# Redesigning an antibody against ketosteroid isomerase

The target was a bacterial ketosteroid isomerase: MLDKLAFLRRVYERFNARDIDGVLASVHADVQWANGQDGGYVHGHDGLRRYWTKQWAMIDPHVEPMDFSVTSGGEIVVAIRQTVRDPSGKLLVDKKVGHVFQLEDGLIKRFDIRTTL

The starting antibody Fv, with VH and VL each numbered sequentially, was: VH: QVQLLESGGKLVKPGGSLRLSCAASGFTLGIYSSIWIRQAPGKGLEWISYITAFEDEPIYADSLMGRFTISRDNAKNSLYLQMNSLRTEDTAVYYCARRDSEVGFFALSDHNFDHWGQGTLVTVSS VL: DIVMTQSPLSLPVTPGEPASISCRSSQSLLNRFGDNYLEWYLQKPGQSPQLLIYLASNRASGVPDRFSGSGSGTDFTLKISRVEAEDAGVYYCMQNFNKRVTFGGGTKVEIK

Predicted starting complex, target first:
Amino acid sequence: MLDKLAFLRRVYERFNARDIDGVLASVHADVQWANGQDGGYVHGHDGLRRYWTKQWAMIDPHVEPMDFSVTSGGEIVVAIRQTVRDPSGKLLVDKKVGHVFQLEDGLIKRFDIRTTL
Amino acid sequence: QVQLLESGGKLVKPGGSLRLSCAASGFTLGIYSSIWIRQAPGKGLEWISYITAFEDEPIYADSLMGRFTISRDNAKNSLYLQMNSLRTEDTAVYYCARRDSEVGFFALSDHNFDHWGQGTLVTVSS
Amino acid sequence: DIVMTQSPLSLPVTPGEPASISCRSSQSLLNRFGDNYLEWYLQKPGQSPQLLIYLASNRASGVPDRFSGSGSGTDFTLKISRVEAEDAGVYYCMQNFNKRVTFGGGTKVEIK
């Protein structure tokens, strides 16, 4: 439990630092990652790299984990405060959302988003 | 302040074509999903088309039978609806609306279509 | 497409009394995380539709607390605890479970 929490906190830190190689090192090669921009899923490391590179060209997101829990099915739910600015620094969003992670072999295998916490 | 303003509605003969515009102000249109909805006189609301944020993926109601095209011009901060092969049943007030999506942008919004335009009337009549 | 059925079609109400509107979907709007993708809109005479309720039960910003939404899966209800004259109009439920959104047929609330 604590090992998984520290692992995910580190993933968020690396994302906020724009360390995409560091984030991908924590992600399974066959990952399914929810596409919060357009719906559906992004697949694999190459897909995620393209997805975040495009995202960061258009907006400046920051994700802060606030609380962690585990479902009966073994998924890790993270309550997130997400702030997003445009390239000029204008605040676009400051909201709470839920992130849902499924790990396999110590790596993120699936990422989903839930709007109800 | 977030605003949407539809324009281009007018009287058109059956078989004709018309392009509607939706100008957005107070927000960046290209980071939100957008929708066209119509309302025939005295009738309920009908979804027509949807365009996703970022990827600009268009989706249409089956009843349109490929006659309408949604598009977005991010440089002009505007949404468009190209309507072809118009029929009398297309007579309606046409609304555009913004889907309030979570940025960062991991989920479909928990606020849906909270900003609508005032509508533009399209009349299709001989 | 998901079919949305509202009842009643018309609802005359005395000011100060409660009103209740039902909406049923042809398939479940509940995702695996417990989110119900159901919204309620009000169209006042001569106006554009306005959002009242999202995710079945959350009031949109600026919506008075006399409006409440409830239900899950396929059956949903909008309640107005004490109807006011300004509440007159046509109420629509809408599903956004997928990108192919659909509306209910509307419920006309009239103040007697």

All structures and binding outcomes here were predicted from modeled complexes, not measured.

The first mutant combined VH Asp110 to His, VH His111 to Glu and VL Asp35 to Ser, and predicted binding was about preserved. In CDR-H3, position 110 traded a salt bridge with target Lys95 for a glancing touch, while position 111 had no steady contact either way. In CDR-L1, Asp35 had hydrogen-bonded to target Thr115 and Thr116, but the shorter serine bonded only to Thr115. The starting design remained the parent, the base for further swaps.

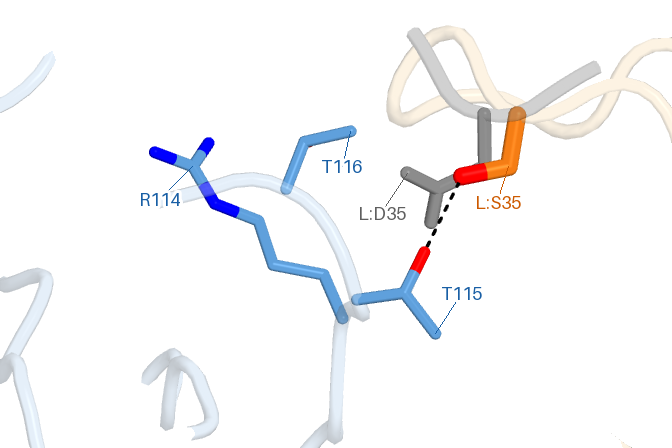
VL Asp35 to Ser beside target Arg114, Thr115 and Thr116, with the old side chain gray, the new one orange and target residues blue. Each close-up shows one of several predicted models, with close polar atoms joined by dashes; some don't hold up in repeat predictions, and the text doesn't count them.

Carrying VH Val103 to Leu, the modeled complex appeared about as stable as the parent's. This CDR-H3 side chain shifted from target Ile59 and Val93 to Leu92, while its backbone kept a hydrogen bond to target Gln82. Exchanging one hydrophobic surface for another seemed an even trade, and valine stayed.

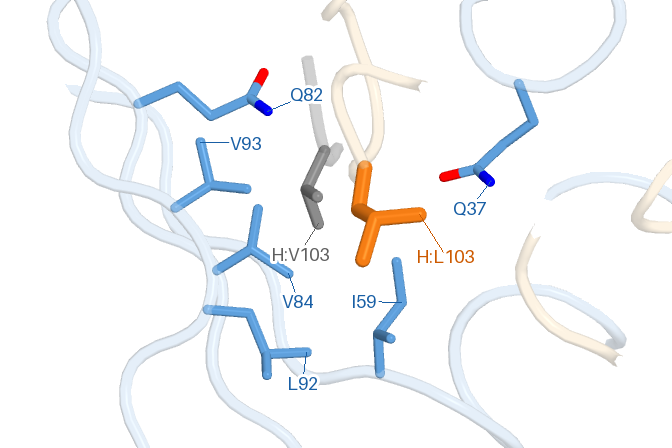
VH Val103 to Leu among target Ile59, Gln82, Leu92 and Val93.

For VH Glu55 to Arg, Gly104 to Asn and Asp110 to Gln together, the predicted verdict was severely detrimental. In the parent, the backbones of Glu55 in CDR-H2 and Gly104 in CDR-H3 had hydrogen-bonded to target Asp38 and Gln55 respectively, and Asp110 had paired with target Lys95. The mutant could not be placed reliably on the target, so there were no new contacts to interpret. Reversing a charge or losing glycine's flexibility might have been responsible, and all three swaps were dropped.

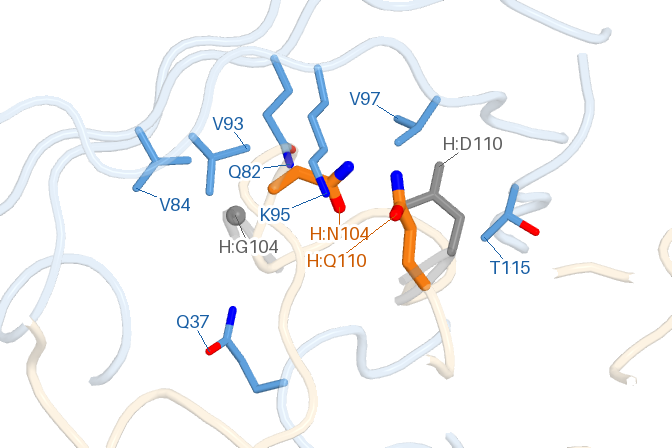
VH Gly104 to Asn and Asp110 to Gln, laid onto the parent's pose near target Gln37, Gln82 and Lys95.

VH Thr52 to Ser, Glu102 to Pro and Phe106 to Met gave a predicted improvement on the parent. In CDR-H2, Ser52 hydrogen-bonded to target Asp38, where threonine had only rested against it. In CDR-H3, Glu102 had leaned on target Lys95, whereas Pro102 met the hydrophobic strand residues Leu92 and Val93. Phe106 had lain against target His99, Phe111 and Ile113; Met106 reached Tyr12, Trp33, Val63 and His99, adding a backbone hydrogen bond to His99.

Flexible methionine may have suited this largely aromatic pocket better than a rigid ring, though no swap was tested alone. Elsewhere, VH Tyr50 gained a hydrogen bond to target Asp38, while VH Ala53 and Gly104 lost their backbone bonds to the target. This mutant became the parent.

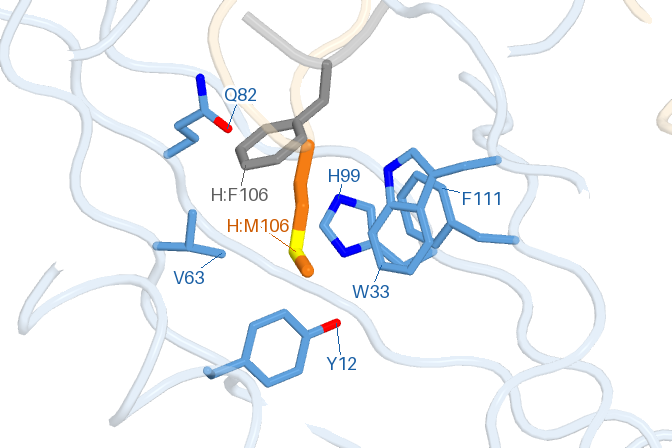
VH Phe106 to Met among target Tyr12, Trp33, Val63 and His99, with the old binder laid onto the new pose.

With VH Ser33 to Ala and VL Phe33 to Trp, predicted binding was probably diminished. Alanine removed the CDR-H1 hydroxyl that had hydrogen-bonded to target Asp38. The larger ring in CDR-L1 covered the same target residues as before, Val100, Asp112 and Arg114, but neighboring VL Arg32 lost its salt bridge to Asp112. Either swap could have carried a cost, and neither was kept.

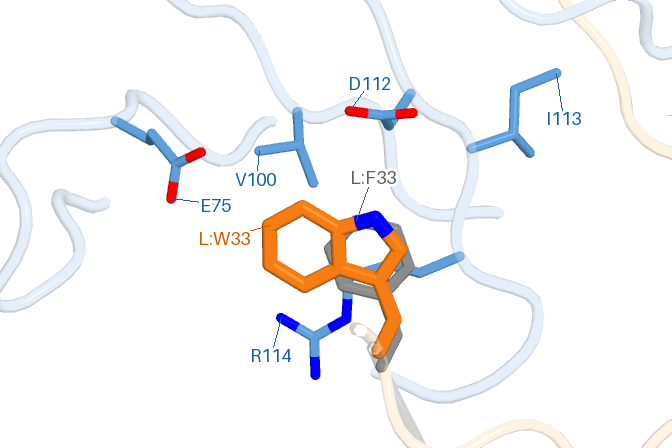
VL Phe33 to Trp near target Val100, Asp112 and Arg114.

Carrying VH Arg99 to Asp and Phe105 to Pro, both in CDR-H3, the modeled complex appeared more stable than the parent's. Arg99 had only grazed target Gln37, and aspartate made no steady contact. Phe105 had rested on target Trp52, whereas proline nestled among Phe15, Trp52, Gln55 and Pro61. Its compact ring may have fitted this mostly helical patch while stiffening the loop, although the charge reversal could also have contributed. Both swaps entered the parent, despite losses that included the bond from VH Ser33 to target Asp38.

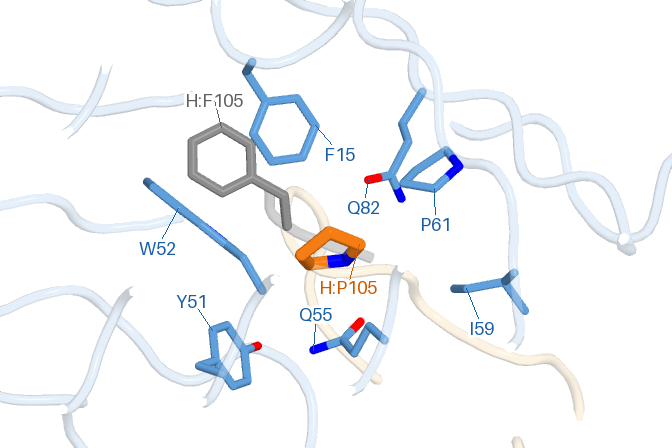
VH Phe105 to Pro among target Phe15, Trp52, Gln55 and Pro61.

The computed verdict on VH Leu108 to Arg was that it made little difference. Either residue at this CDR-H3 position lay against target Gly36 and Ile113 and made a backbone hydrogen bond to target Lys95. Arginine's long hydrocarbon stem apparently stood in for leucine, with its charge adding nothing evident. The parent kept leucine.

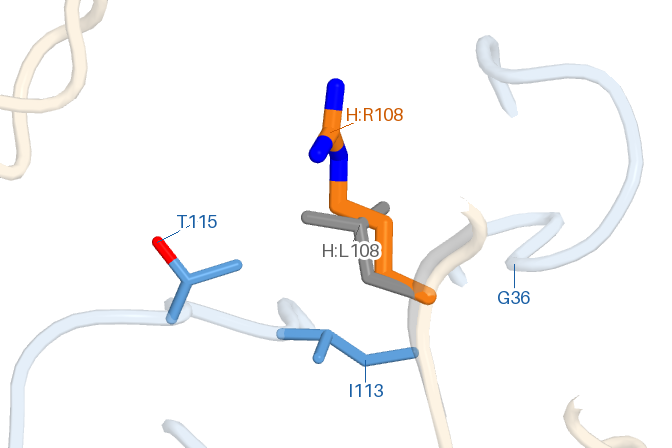
VH Leu108 to Arg beside target Gly36, Ile113 and Thr115.

VH Pro105 to Ile was a predicted regression from the parent. Proline's close fit against target Phe15, Trp52, Gln55 and Pro61 gave way to faint contact with Tyr51, Gln55 and Gln82. Next door, VH Met106 lost a backbone hydrogen bond to target Gln82. Since isoleucine is also nonpolar, this single swap suggested that proline's shape or backbone constraint mattered more than hydrophobicity alone. Proline stayed.

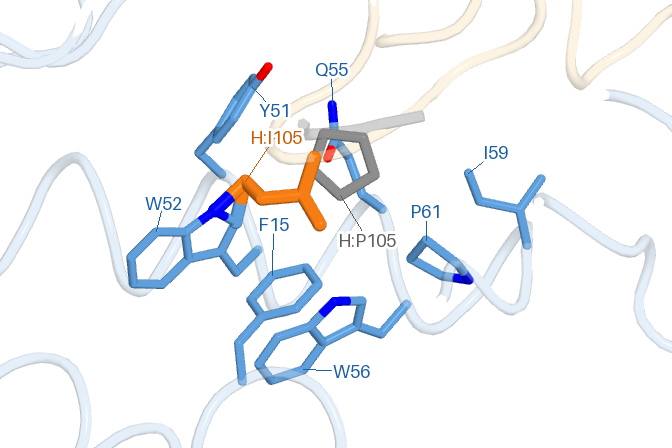
VH Pro105 to Ile among target Phe15, Tyr51, Trp52, Gln55 and Pro61.

In the mutant with VH Tyr50 to His, VH Pro102 to Phe and VL Phe33 to His, predicted binding was diminished. Tyr50 in CDR-H2 had hydrogen-bonded to target Asp38 and the Gln37 backbone, and the shorter histidine found no lasting partner. Phe102 spread beyond target Leu92 to Ile59, Val84 and Val93. VL His33 gave up target Val100 but bonded to the Ile113 backbone. The wider hydrophobic contact at 102 apparently did not offset the losses, and the parent was unchanged.

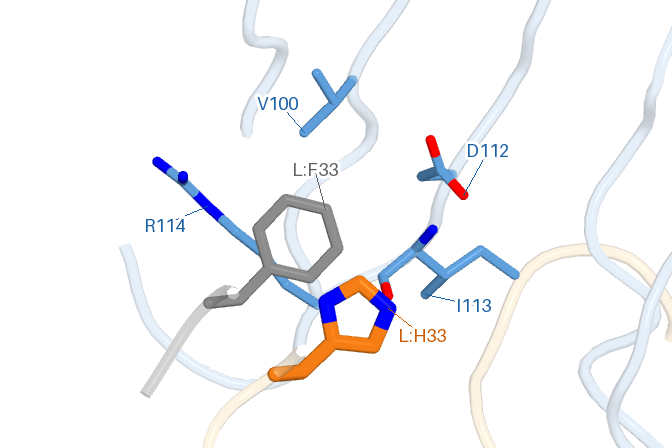
VL Phe33 to His near target Val100, Asp112, Ile113 and Arg114.

Carrying VH Ser109 to Glu, the modeled complex appeared less stable than the parent's. This CDR-H3 residue kept its backbone-to-backbone hydrogen bond with target Gly36 but no longer sat against Gln37. VH Phe54 also left target Gln37, and VH Leu108 lost its backbone bond to target Lys95. A longer, charged side chain probably fitted poorly so close to the target loop, and the swap was discarded.

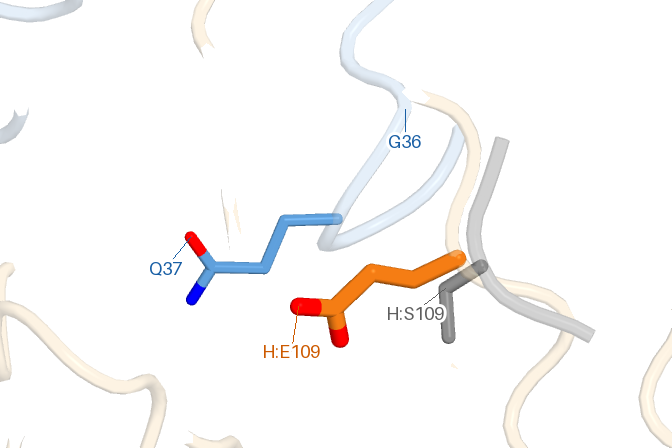
VH Ser109 to Glu beside target Gly36 and Gln37.

For VH Val103 to Ala, the predicted verdict was beneficial. Alanine did what valine had done in this parent, touching target Gln37 and bonding through its backbone to Gln82. Farther away, VH Glu55 gained a salt bridge with target Lys54, and VH Pro105 lost contact with target Trp52. The local contacts did not explain the gain, though a smaller side chain may have let the loop settle differently. This mutant became the parent.

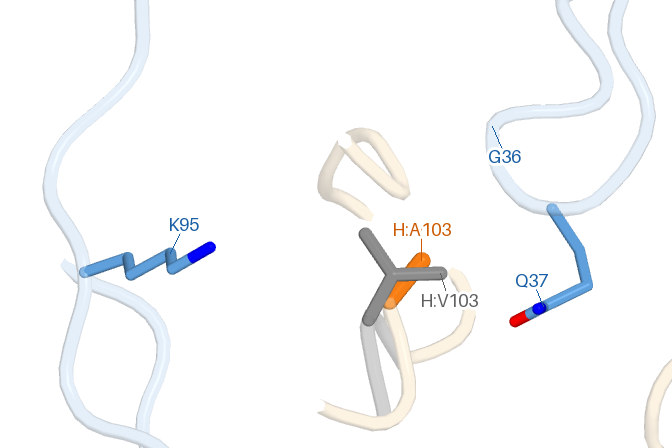
VH Val103 to Ala near target Gly36, Gln37 and Lys95.

VH Ala107 to Gly with Leu108 to Arg brought essentially no predicted change from the parent. Without its methyl group, position 107 in CDR-H3 left target Val97 and only brushed Gly36, Gln82 and Ile113. Leu108 had touched target Ile113, and arginine added Gly36 and Arg114, plus hydrogen bonds to Thr115 and the Ile113 backbone. Gains at one position may have balanced losses at the other. Neither swap was carried forward.

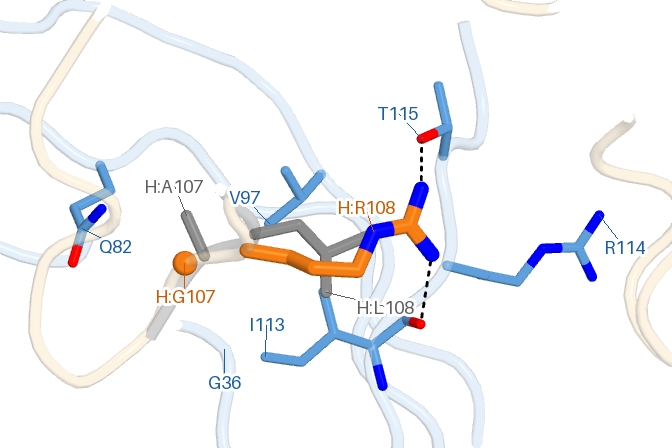
VH Ala107 to Gly and Leu108 to Arg near target Val97, Ile113, Arg114 and Thr115.

With VH Asp110 to Tyr, predicted binding was roughly preserved. The salt bridge to target Lys95 disappeared, and the aromatic ring settled against target Thr115 instead. As with the earlier histidine mutant, this suggested that the salt bridge was replaceable. The parent retained aspartate.

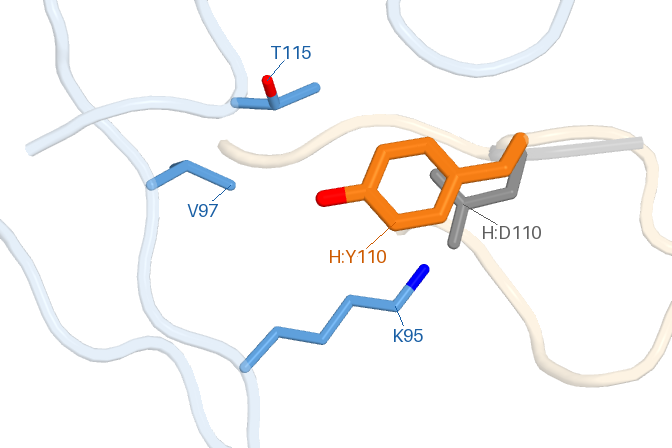
VH Asp110 to Tyr near target Lys95, Val97 and Thr115.

Carrying VH Ser101 to Gln and Ser109 to Ala, both in CDR-H3, the modeled complex appeared about as stable as the parent's. Glutamine touched target Val93 just as serine had. Ala109 kept both the backbone bond with target Gly36 and the contact with Gln37 that glutamate had lost, so small size seemed more important there than a hydroxyl. The parent stayed as it was.

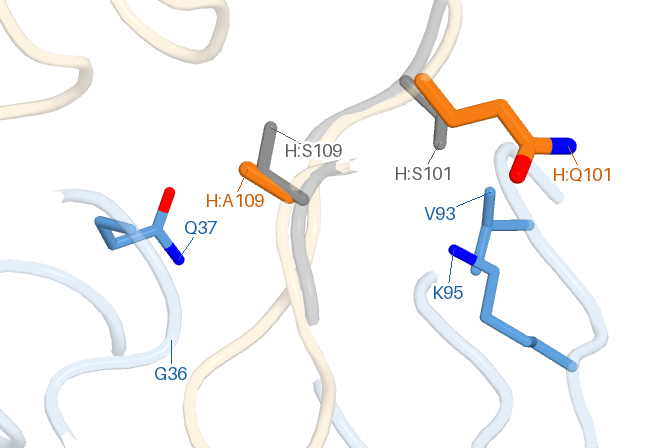
VH Ser101 to Gln and Ser109 to Ala with target Gly36, Gln37, Val93 and Lys95.

For VH Ser101 to Gln paired with Ala107 to Gly, the computed verdict was strongly detrimental. Position 101 loosened from target Val93 to a passing touch, and position 107 left target Val97 and merely skimmed Phe111 and Ile113. VH Ala103 lost its backbone bond to target Gln82, while VH Phe54 and Glu55 lost their packing against target Ile59 and Lys54. Each swap had been tolerated in other company, so perhaps glycine's flexibility became costly without Arg108 to compensate. Both were dropped.

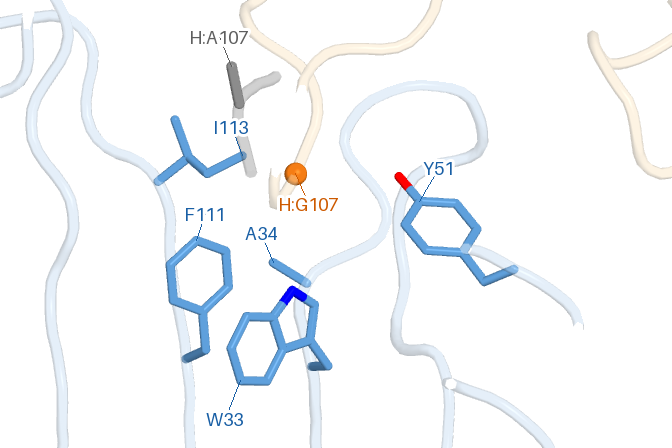
VH Ala107 to Gly near target Trp33, Phe111 and Ile113, with the old binder laid onto the new pose.

VH Ser101 to Gln and Ala107 to Gly, joined by VL Asn96 to Ser, produced a predicted regression from the parent. Position 96 in CDR-L3 had no steady target contact before or after. Gln101 reached target Lys95 as well as Val93, and Gly107 exchanged contact with target Val97 for a backbone bond to Gln82. However, VH Ala103 and Met106 both lost their own backbone bonds to Gln82, again suggesting a disturbed loop. None of these swaps was kept.

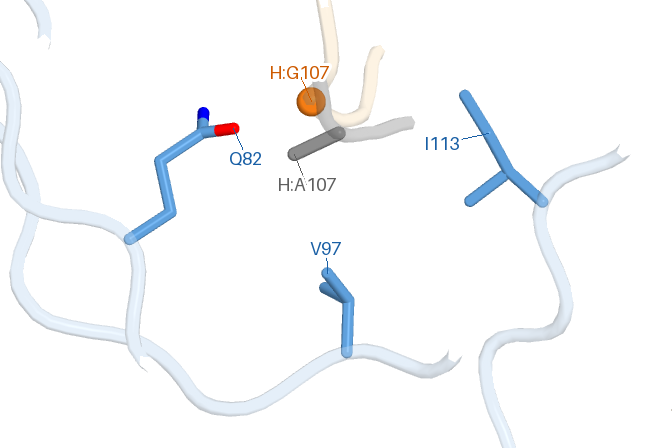
VH Ala107 to Gly beside target Gln82, Val97 and Ile113.

With VH Glu57 to Arg, predicted binding was about the same. This CDR-H2 glutamate had sat near the similarly negative target Asp38, and arginine turned that repulsion into a salt bridge. The contacts did not explain why no gain followed, though water can weaken exposed charge interactions considerably. Glutamate stayed.

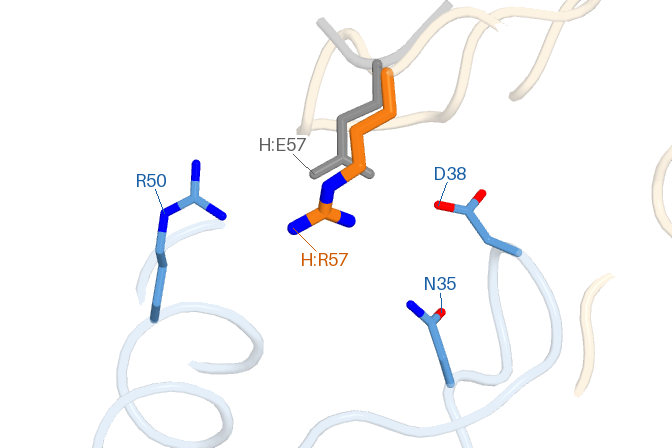
VH Glu57 to Arg near target Asn35, Asp38 and Arg50.

The best design overall carried VH Thr52 to Ser, Arg99 to Asp, Glu102 to Pro, Val103 to Ala, Phe105 to Pro and Phe106 to Met, with VL unchanged. It was predicted to bind far better than the starting antibody, through a confidently modeled interface.

Its sequence was: VH: QVQLLESGGKLVKPGGSLRLSCAASGFTLGIYSSIWIRQAPGKGLEWISYISAFEDEPIYADSLMGRFTISRDNAKNSLYLQMNSLRTEDTAVYYCARDDSPAGPMALSDHNFDHWGQGTLVTVSS VL: DIVMTQSPLSLPVTPGEPASISCRSSQSLLNRFGDNYLEWYLQKPGQSPQLLIYLASNRASGVPDRFSGSGSGTDFTLKISRVEAEDAGVYYCMQNFNKRVTFGGGTKVEIK

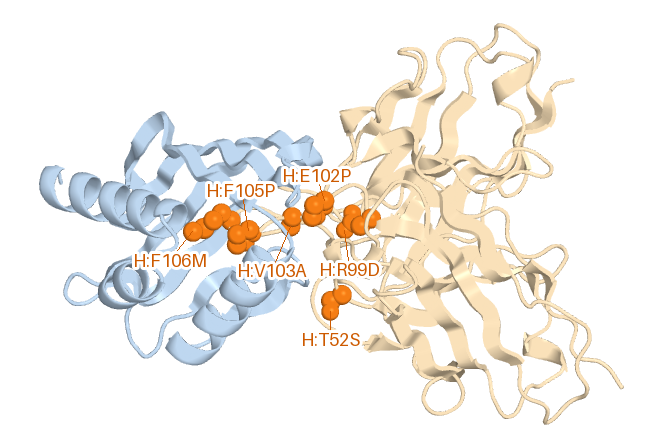
The final complex, with the target pale blue, the binder pale orange and side chains that differ from the start as orange spheres.

Against this target, the predictions favored a closely fitting CDR-H3 over a bulky one. In VH, alanine beat valine at 103, and proline beat isoleucine at 105, facing target Phe15, Gln55 and Pro61. Flexible Met106 reached among target Phe15, Trp33, Val63, His99 and Phe111, and Pro102 met target Leu92, although these two arrived with Ser52 and shared the credit. Small residues suited VH 107 and 109, and the loop's backbone hydrogen-bonded to target Gly36, Gln82 and His99.

Around that loop, the favored design kept aromatic residues: VH Tyr50 bonding to target Asp38, VH Phe54 against target Gln55, Met58 and Ile59, and VL Phe33 over target Val100, Asp112 and Arg114. The predictions tolerated arginine at VH 57 or 108 and tyrosine at VH 110, so making or breaking a salt bridge was a poor guide by itself. They disfavored glutamate at VH 109, VH Gln101 together with Gly107, and the combinations that replaced VH Gly104 or Tyr50.